Mutating a nanobody against a Methanocorpusculaceae winged helix-turn-helix transcriptional regulator

Target, the winged helix-turn-helix transcriptional regulator: MHPAHPSRKSGQNNQRVSALPNLITAYLQENPGAQLYKIVEAVSASRGAVTYQLRTMTAKGVIKVHEETGCRRYYLHSFEYAKDTAVLQIFLENETKSDIIDNLQKTPGLSRKELAARIGIPENTLYRHIAALSDAGILKRKRDGHRWLYTIAEKTETELQ

Starting nanobody, numbered sequentially along the chain: QVQLQESGGGLVQAGESLRLSCAASGGIFSFYNMGWFRQAPGKEREFVASISRSGSTRYAMDFVKGRFTISRDNSKNTLYLQMNSLKPEDTAVYYCAATIGSRGLNDPERYYYWGQGTQVTVSS

Predicted structure:
């Protein structure tokens, strides 16, 4: 048994407790797709320190970044979006995303305009939610003239069944 | 496919309690918002209670509030309805239902999966 050192060291314990990368990794394991402000909130570090660490970890291939409509989301590099039930759970907690999935379960092959009408929200509000689901591999799309028709990806449909 | 099976119904006297269960299989239960509905003979199916995947609950009108409690146990894939102080007007077939969608959980048309129902009969 080796007791923890009682000294209040900042510099020396950095190597033993390289806390920031490990804290970010642990957080992203449980919270894939987190934005910067959530990561900053979850770890005991400045926004600048977290930003620097995220850049370093991205450059080293430890994490990956997905950016959509000005919103950056961070994932562990090994993360498989469409197969992870924890991520599906997070997406389903969003009322609009869950309603998109629900409508496409009932009626595959709806356009963005048709989905907006069925859900009762503006099409421009729906746009970013469809984009997020598509980038995560939860939705697929097929060209129909000048519009896209959406379906639930097979892997996700299996998880929802 | 998600499959739902109710149990726990039966004949009871007014004032007594019953606990209904709804066992889910064939899916990931935590993905679903759940509801209880009931239908008396000759009447339309009516909303009783709903519980979201996150645990938020809603109850039909004040006439069931305080007597009925909806709950879920995701580790057992089971939805419950605790019914206390039962009255003859609670006599009905009780149905559990599940949906991915989040809006309009009091509307039976929003639910994709349904159980076969369990009869609850409350005598005077």
């Amino acid at each position: 048994m080796h007791p923890a050192h009682p000294s209040r060291k900042s510099g020396q314990n950095n190597q033993r407790v390289s806390a920031l990368p490990n804290l970010i990794t642990a957080y992203l394991q449980e919270n894939p797709g987190a934005q910067l402000y959530k990561i900053v909130e979850a770890v005991s570090a400045s926004r600048g320190a977290v930003t620097y660490q995220l850049r370093t970890m991205t450059a080293k291939g430890v994490i990956k970044v997905h950016e959509e409509t000005g919103c950056r989301r961070y994932y562990l590099h090994s993360f498989e979006y469409a197969k992870d039930t924890a991520v599906l759970q997070i997406f389903l907690e969003n009322e609009t995303k869950s309603d998109i999935i629900d409508n496409l379960q009932k009626t595959p092959g709806l356009s963005r305009k048709e989905l907006a009408a069925r859900i009762g929200i503006p099409e421009n509000t729906l746009y970013r939610h469809i984009a997020a689901l598509s980038d995560a591999g939860i939705l697929k799309r097929k060209r129909d003239g000048h519009r896209w028709l959406y379906t639930i990806a097979e892997k996700t449909e299996t998880e929802l069944q | 496919q998600v499959q739902l099976q109710e149990s726990g119904g039966g004949l009871v006297q007014a004032g007594e309690s019953l606990r209904l269960s709804c066992a889910a299989s064939g899916g990931i239960f935590s993905f679903y918002n759940m509801g209880w509905f009931r239908q008396a003979p000759g009447k339309e199916r009516e909303f009783v209670a709903s519980i979201s995947r996150s645990g938020s609950t809603r109850y039909a009108m004040d006439f069931v509030k305080g007597r009925f409690t909806i709950s879920r146990d995701n580790s057992k894939n089971t939805l419950y309805l605790q019914m206390n102080s039962l009255k003859p007007e609670d006599t009905a077939v009780y149905y559990c239902a599940a949906t991915i969608g989040s809006r309009g959980l009091n509307d039976p048309e929003r639910y994709y999966y349904w159980g076969q129902g369990t009869q609850v009969t409350v005598s005077s």

All structures and outcomes here are computed predictions, and none has been checked by experiment.

1. The first step combines G26→L and F31→H in CDR1 with G101→S and S102→Y in CDR3. In the parent, the starting nanobody, G26 grazes target Q161, and F31 nestles among T85, L88, Q89, L92, E159 and L160. Binder G101 skims target S98, D99 and D102, while S102 hydrogen-bonds to S98 and D99. The variant is inferior by the score and is dropped. L26 rests on target Q161, S101 bonds to D99 and Y102 to the backbone of L92 and E93, but H31 keeps only Q89 and L92. Putting a polar ring in that largely hydrophobic patch probably costs more than the new contacts return.

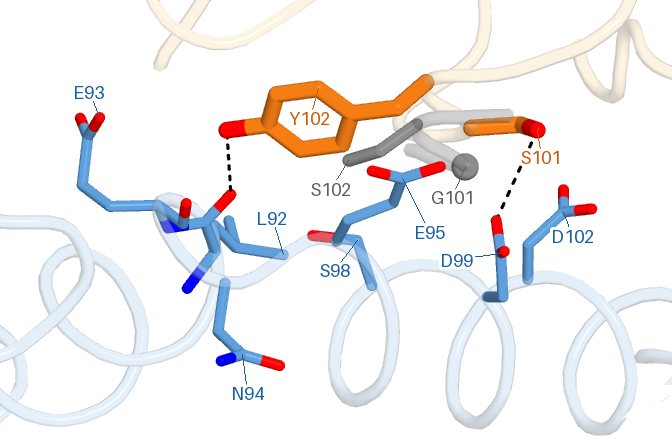
S102→Y and G101→S, old side chains gray and new ones orange, with target L92, E93, S98 and D99 in blue. In every panel, a dashed line is a polar contact in that particular model; the text goes by what most predictions agree on, which may be fewer bonds.

2. Next come R53→Y in CDR2 and S102→K. R53 lies against target L92 and hydrogen-bonds to its backbone, while S102 touches E95 alongside its bonds to S98 and D99. By the score this pair is far inferior, so the parent stays. The variant cannot be placed reliably on the target, leaving no contacts to explain why. Lysine might seem to suit an acidic patch, but added charge there is not enough in this combination.

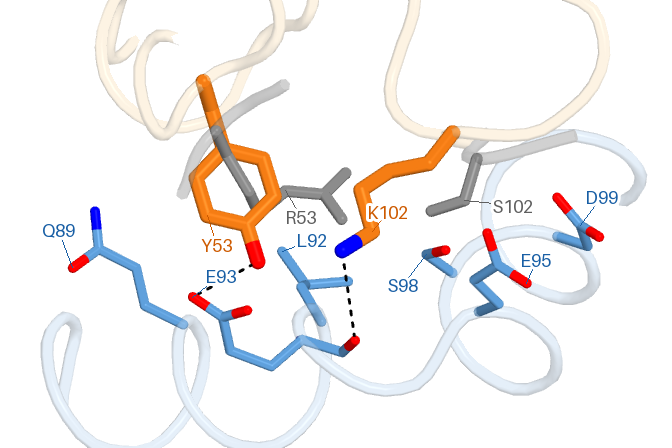
S102→K and R53→Y near target L92, E95, S98 and D99.

3. R53→Y is now paired with Y112→Q in CDR3, replacing the residues that lean on target L92 and K106, respectively. The result is again far inferior by the score and is discarded. Its binding geometry is uncertain too. The shared R53→Y is a natural suspect, although it is never tried alone.

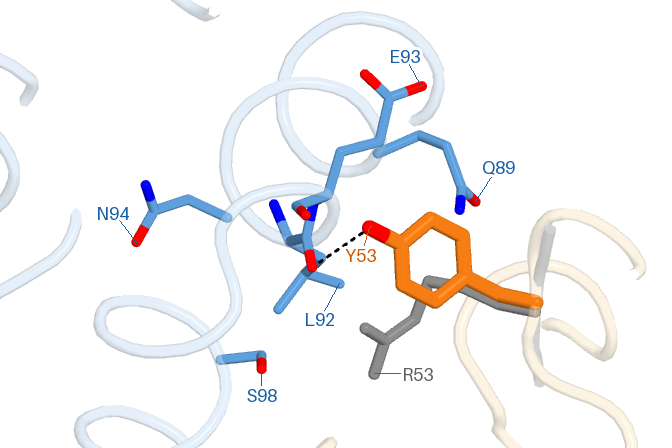
R53→Y beside target Q89, L92 and E93.

4. Y32→F in CDR1 removes the hydroxyl from a residue that hydrogen-bonds to the backbone of target L160. I100→L in CDR3 reshapes a side chain lying against target S98, I101 and D102. The score puts the variant about level with the parent, which is retained. F32 only brushes L160, and binder G27 loses its backbone bond to target Q161, but L100 contacts D102 and L160. The new packing may offset the lost bonds.

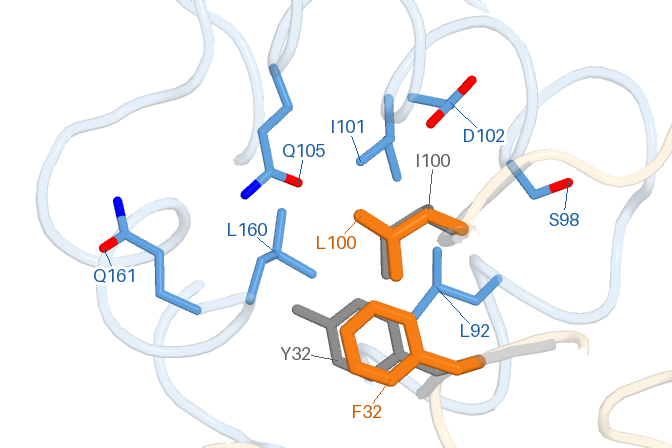
I100→L and Y32→F with target I101, D102 and L160.

5. This step makes G26→S and I28→S in CDR1, plus I100→V and Y112→L. On the target, G26 grazes Q161, I28 touches T85, I100 covers S98, I101 and D102, and Y112 meets K106. The combination is superior by the score and becomes the parent. S26 still only grazes Q161, but S28 hydrogen-bonds to the backbone of L160 and Q161. V100 keeps I101 and D102, L112 spans Q105 and K106, and binder Y32 gains a bond to Q105. A small hydroxyl plausibly suits the backbone at the target's C-terminus, helping outweigh losses such as the G27 bond, though no single mutation can take the credit.

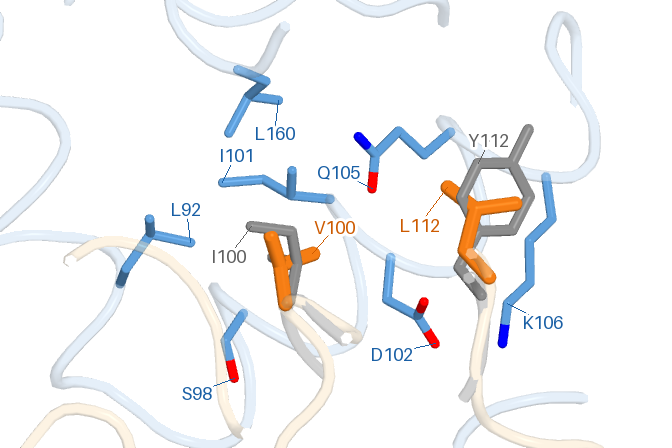
I100→V and Y112→L against target I101, D102, Q105 and K106.

6. Y32→W comes with E109→Q in CDR3. Y32 now bonds to both target Q105 and the L160 backbone, whereas E109 hardly reaches K106. This variant is far inferior by the score and is set aside. W32 makes neither bond, and Q109 remains marginal, although binder Y113 picks up a bond to Q105. Since phenylalanine is tolerated in step 4, the likelier problem is the indole's bulk or the loss of Y32's newer Q105 bond.

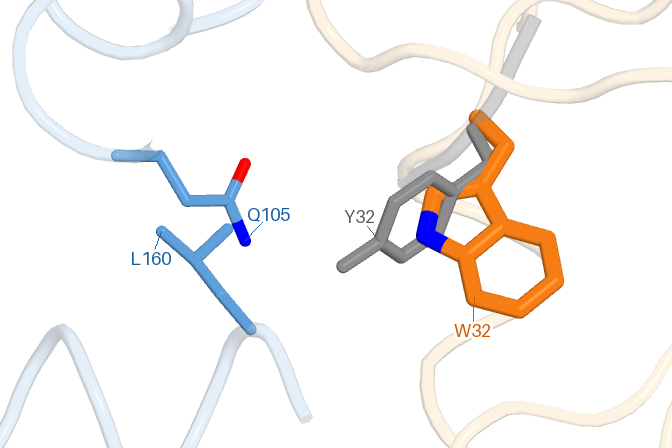
Y32→W with target Q105 and L160.

7. T99→F and D107→N both sit in CDR3. T99 hydrogen-bonds to target D102, and D107 has no lasting contact with the target. By the score the pair is superior, and both mutations carry forward. F99 only skims D102 and K106, and N107 stays off the interface. Nearby, binder V100 gains target L92, S102 shifts a hydrogen bond from S98 to D99, and R103 loses its packing against D99. The benefit may therefore be indirect, through the loop's shape or the removal of a negative charge near an acidic surface.

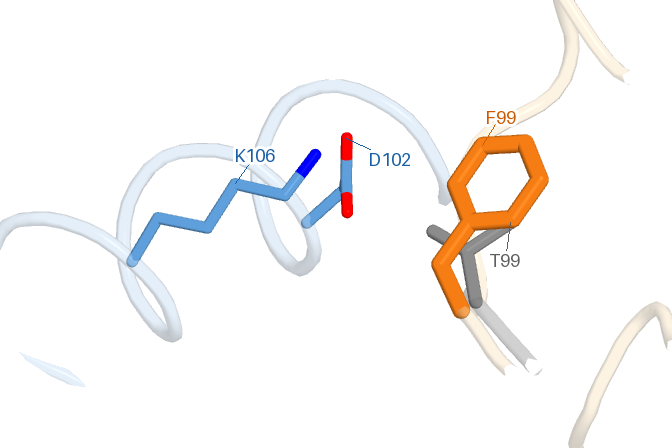
T99→F beside target D102 and K106.

8. F99→L and G101→T change residues with only glancing contacts, F99 with target D102 and K106, and G101 with S98, D99 and D102. The score rates the variant far inferior, leaving the parent in place. L99 has no persistent partner. T101 bonds to D99, but binder S102 loses its own bonds to that aspartate. A branched side chain at 101 may push its neighbor out of a better arrangement.

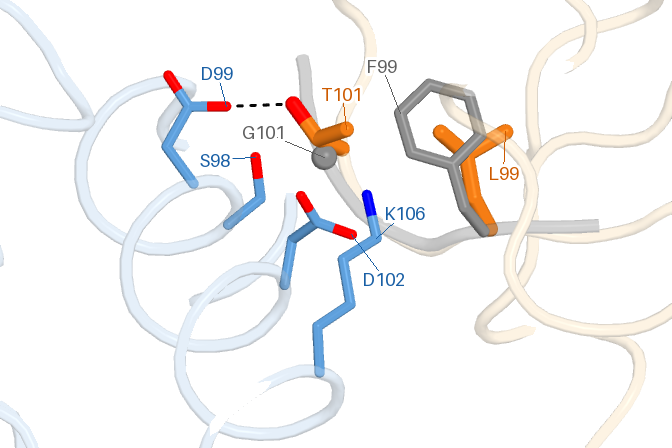
G101→T and F99→L near target S98, D99, D102 and K106.

9. Toward the end of CDR3 come R110→Q and Y113→T. R110 bonds to target K106 through its own backbone, and Y113 lightly touches Q105. This design is superior by the score and takes over as parent. Q110 keeps the backbone bond, and T113 makes no stable contact, so the contacts do not explain the gain. Removing a positive charge near the target's lysine is one possibility.

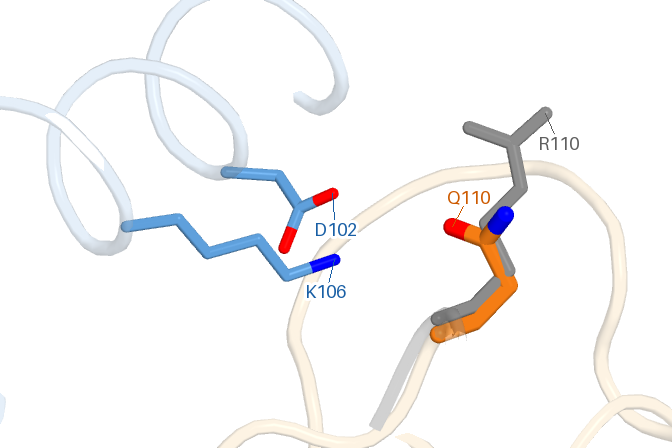
R110→Q with target D102 and K106.

10. F31→Y and R103→Y put a tyrosine in both CDR1 and CDR3. In the current parent, F31 fills the patch around target L88, L92 and L160, and R103 hydrogen-bonds to the backbone of I119. The double mutant is far inferior by the score and is not kept. No dependable complex emerges, so the damage cannot be traced to either tyrosine.

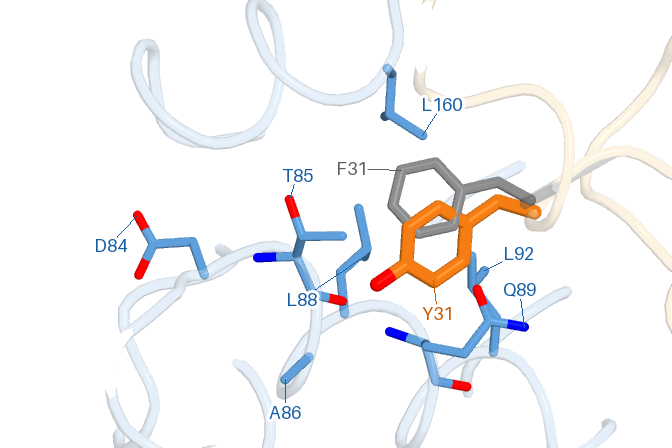
F31→Y overlaid on the parent's pose, with target T85, L88, Q89, L92 and L160.

11. Here R53→G, S102→Q, R103→Y and Q110→F arrive together. The old residues hydrogen-bond to target L92, D99, I119 and K106, respectively. By the score the result is far inferior, and the parent stands. The nanobody's placement is too uncertain to interpret, but changing so many polar residues at once plausibly removes bonds that orient it.

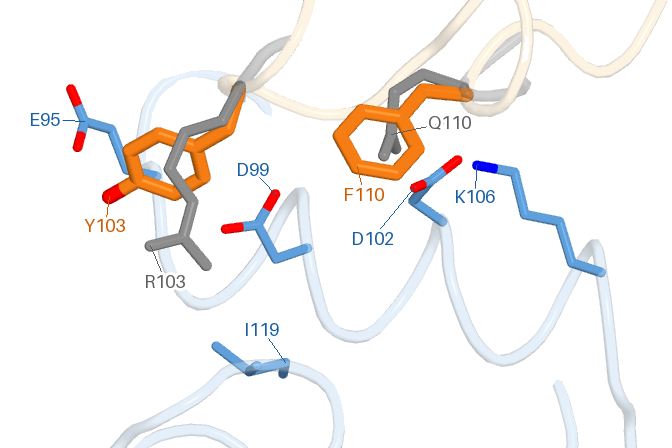
R103→Y and Q110→F overlaid on the parent's pose, with target E95, D99, K106 and I119.

12. F31→Y returns, this time with S102→T. F31 sits in its leucine-rich patch and reaches target T85, while S102 touches E95 and bonds to D99 through both backbone and side chain. These small additions prove far inferior by the score and are dropped. T102 keeps the serine's contacts, and Y31 loses only T85, which hardly accounts for so large a fall. The cost may lie in burying the tyrosine hydroxyl or accommodating threonine's methyl group.

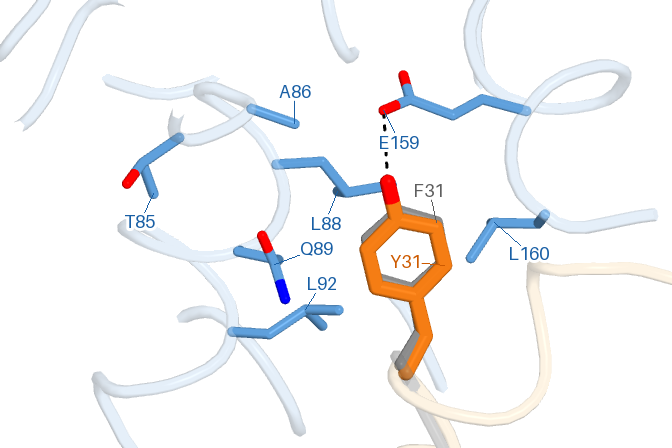
F31→Y among target T85, L88, Q89, L92, E159 and L160.

13. F99→G and R103→N both shorten CDR3 side chains. F99 lies at the edge of target D102 and K106, and R103 reaches the I119 backbone. The variant is far inferior by the score, so neither is adopted. G99 has no lasting contact, and N103 merely brushes D99. Binder Y32 also loses target Q105, and V100 loses L92. Asparagine is probably too short to reach I119, while glycine may loosen a loop that the phenyl ring supports.

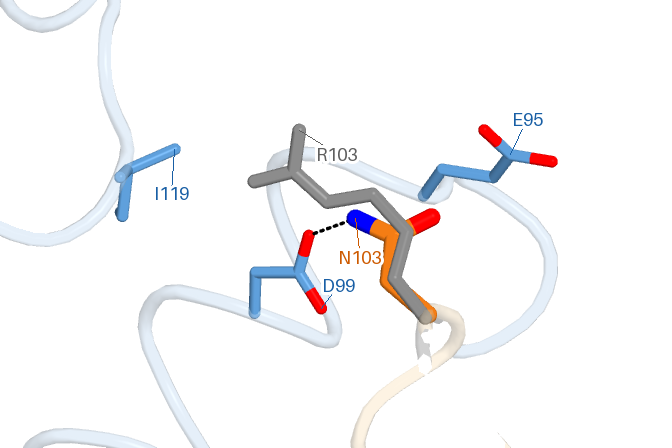
R103→N near target E95, D99 and I119.

14. This step combines S28→R, F31→Y, R103→S and L112→R. On the target, S28 bonds to the L160 and Q161 backbone, F31 occupies the leucine-rich patch, R103 bonds to I119, and L112 rests against Q105. The score places the variant far inferior to the parent, which stays. There is no trustworthy model of the complex to explain this, although positions 31 and 103 also feature in earlier setbacks.

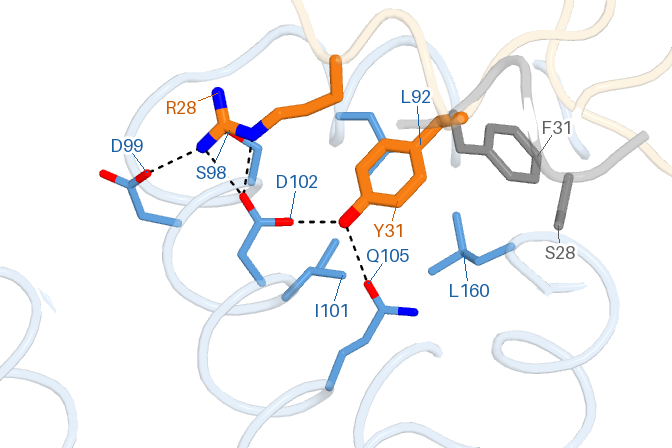
F31→Y and S28→R, shown with target L92, I101, D102, Q105 and L160.

15. F31→L and L112→A trim two hydrophobic side chains. F31 bridges target T85, L88, Q89 and L92 to E159 and L160, and L112 contacts Q105. The pair comes out far inferior by the score and is rejected. L31 keeps the first group but loses E159 and L160, while A112 only grazes K106. Hydrophobicity alone seems insufficient, with reach likely mattering at one or both positions.

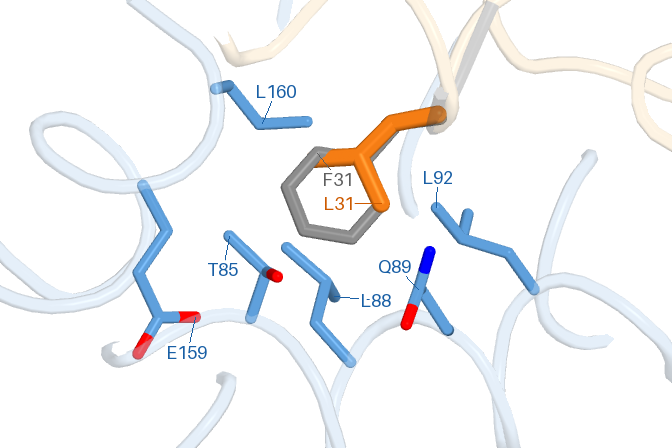
F31→L with target T85, L88, Q89, L92, E159 and L160.

16. G101→S is combined with R103→Y. G101 passes close to target S98, D99 and D102, and R103 holds the I119 backbone. By the score this is far inferior, and the parent is unchanged. The prediction settles on no reliable arrangement, so crowding at 101 and loss of the arginine's bond are only possible causes.

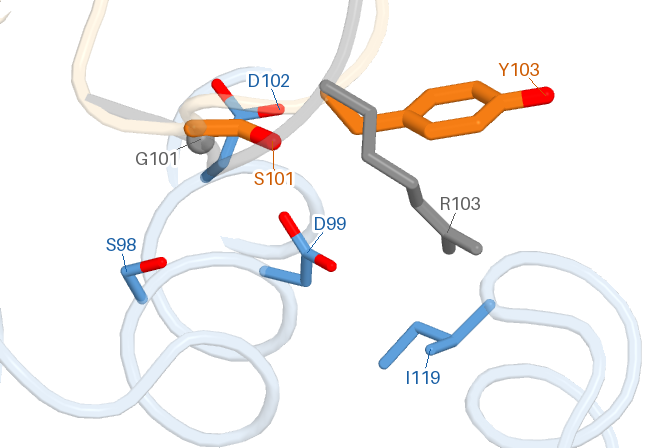
G101→S and R103→Y overlaid on the parent's pose, with target S98, D99, D102 and I119.

The best design is the one from step 9, carrying G26→S, I28→S, T99→F, I100→V, D107→N, R110→Q, Y112→L and Y113→T. It is far superior to the start by the score, and its interface is predicted with confidence.

Final nanobody: QVQLQESGGGLVQAGESLRLSCAASSGSFSFYNMGWFRQAPGKEREFVASISRSGSTRYAMDFVKGRFTISRDNSKNTLYLQMNSLKPEDTAVYYCAAFVGSRGLNNPEQYLTWGQGTQVTVSS

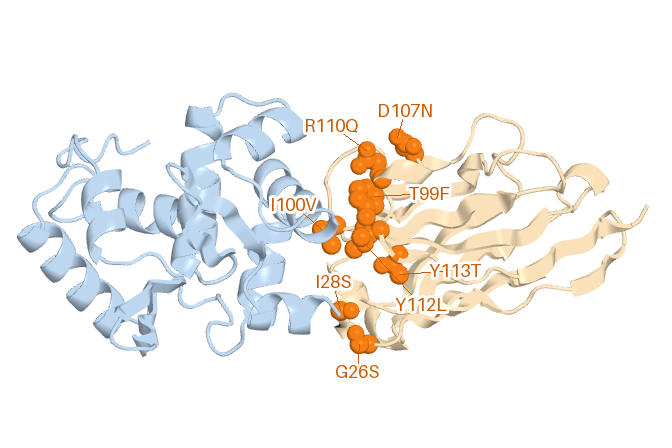
The whole final complex, with the target pale blue, the binder pale orange and side chains that differ from the start as orange spheres.

So what does this target want? Mutations always come in groups here, so the preference at any one position is an inference. In CDR1, the predictions favor phenylalanine at 31, bridging the target's T85 to L92 stretch and E159 and L160. Around it they favor hydroxyl-bearing residues: in the final model, binder S26, S28 and Y32 bond to the target's C-terminal backbone, and Y32 also reaches Q105. In CDR2, they favor keeping R53 against target L92.

In CDR3, the favored pattern is a compact hydrophobic residue at 100 against target L92, I101 and D102, glycine at 101, serine at 102 bonding to D99, and a long arginine at 103 reaching the I119 backbone. Binder F99 may support this loop. Further along, neutral Q110 keeps a backbone bond to target K106, and L112 covers Q105.

The predictions argue against polar or smaller residues at binder position 31, tryptophan at 32, leucine or glycine at 99, added bulk at 101 or 102, and replacing R53 or R103. Every improvement leaves F31, Y32, R53 and G101 through R103 intact and adjusts the residues around them.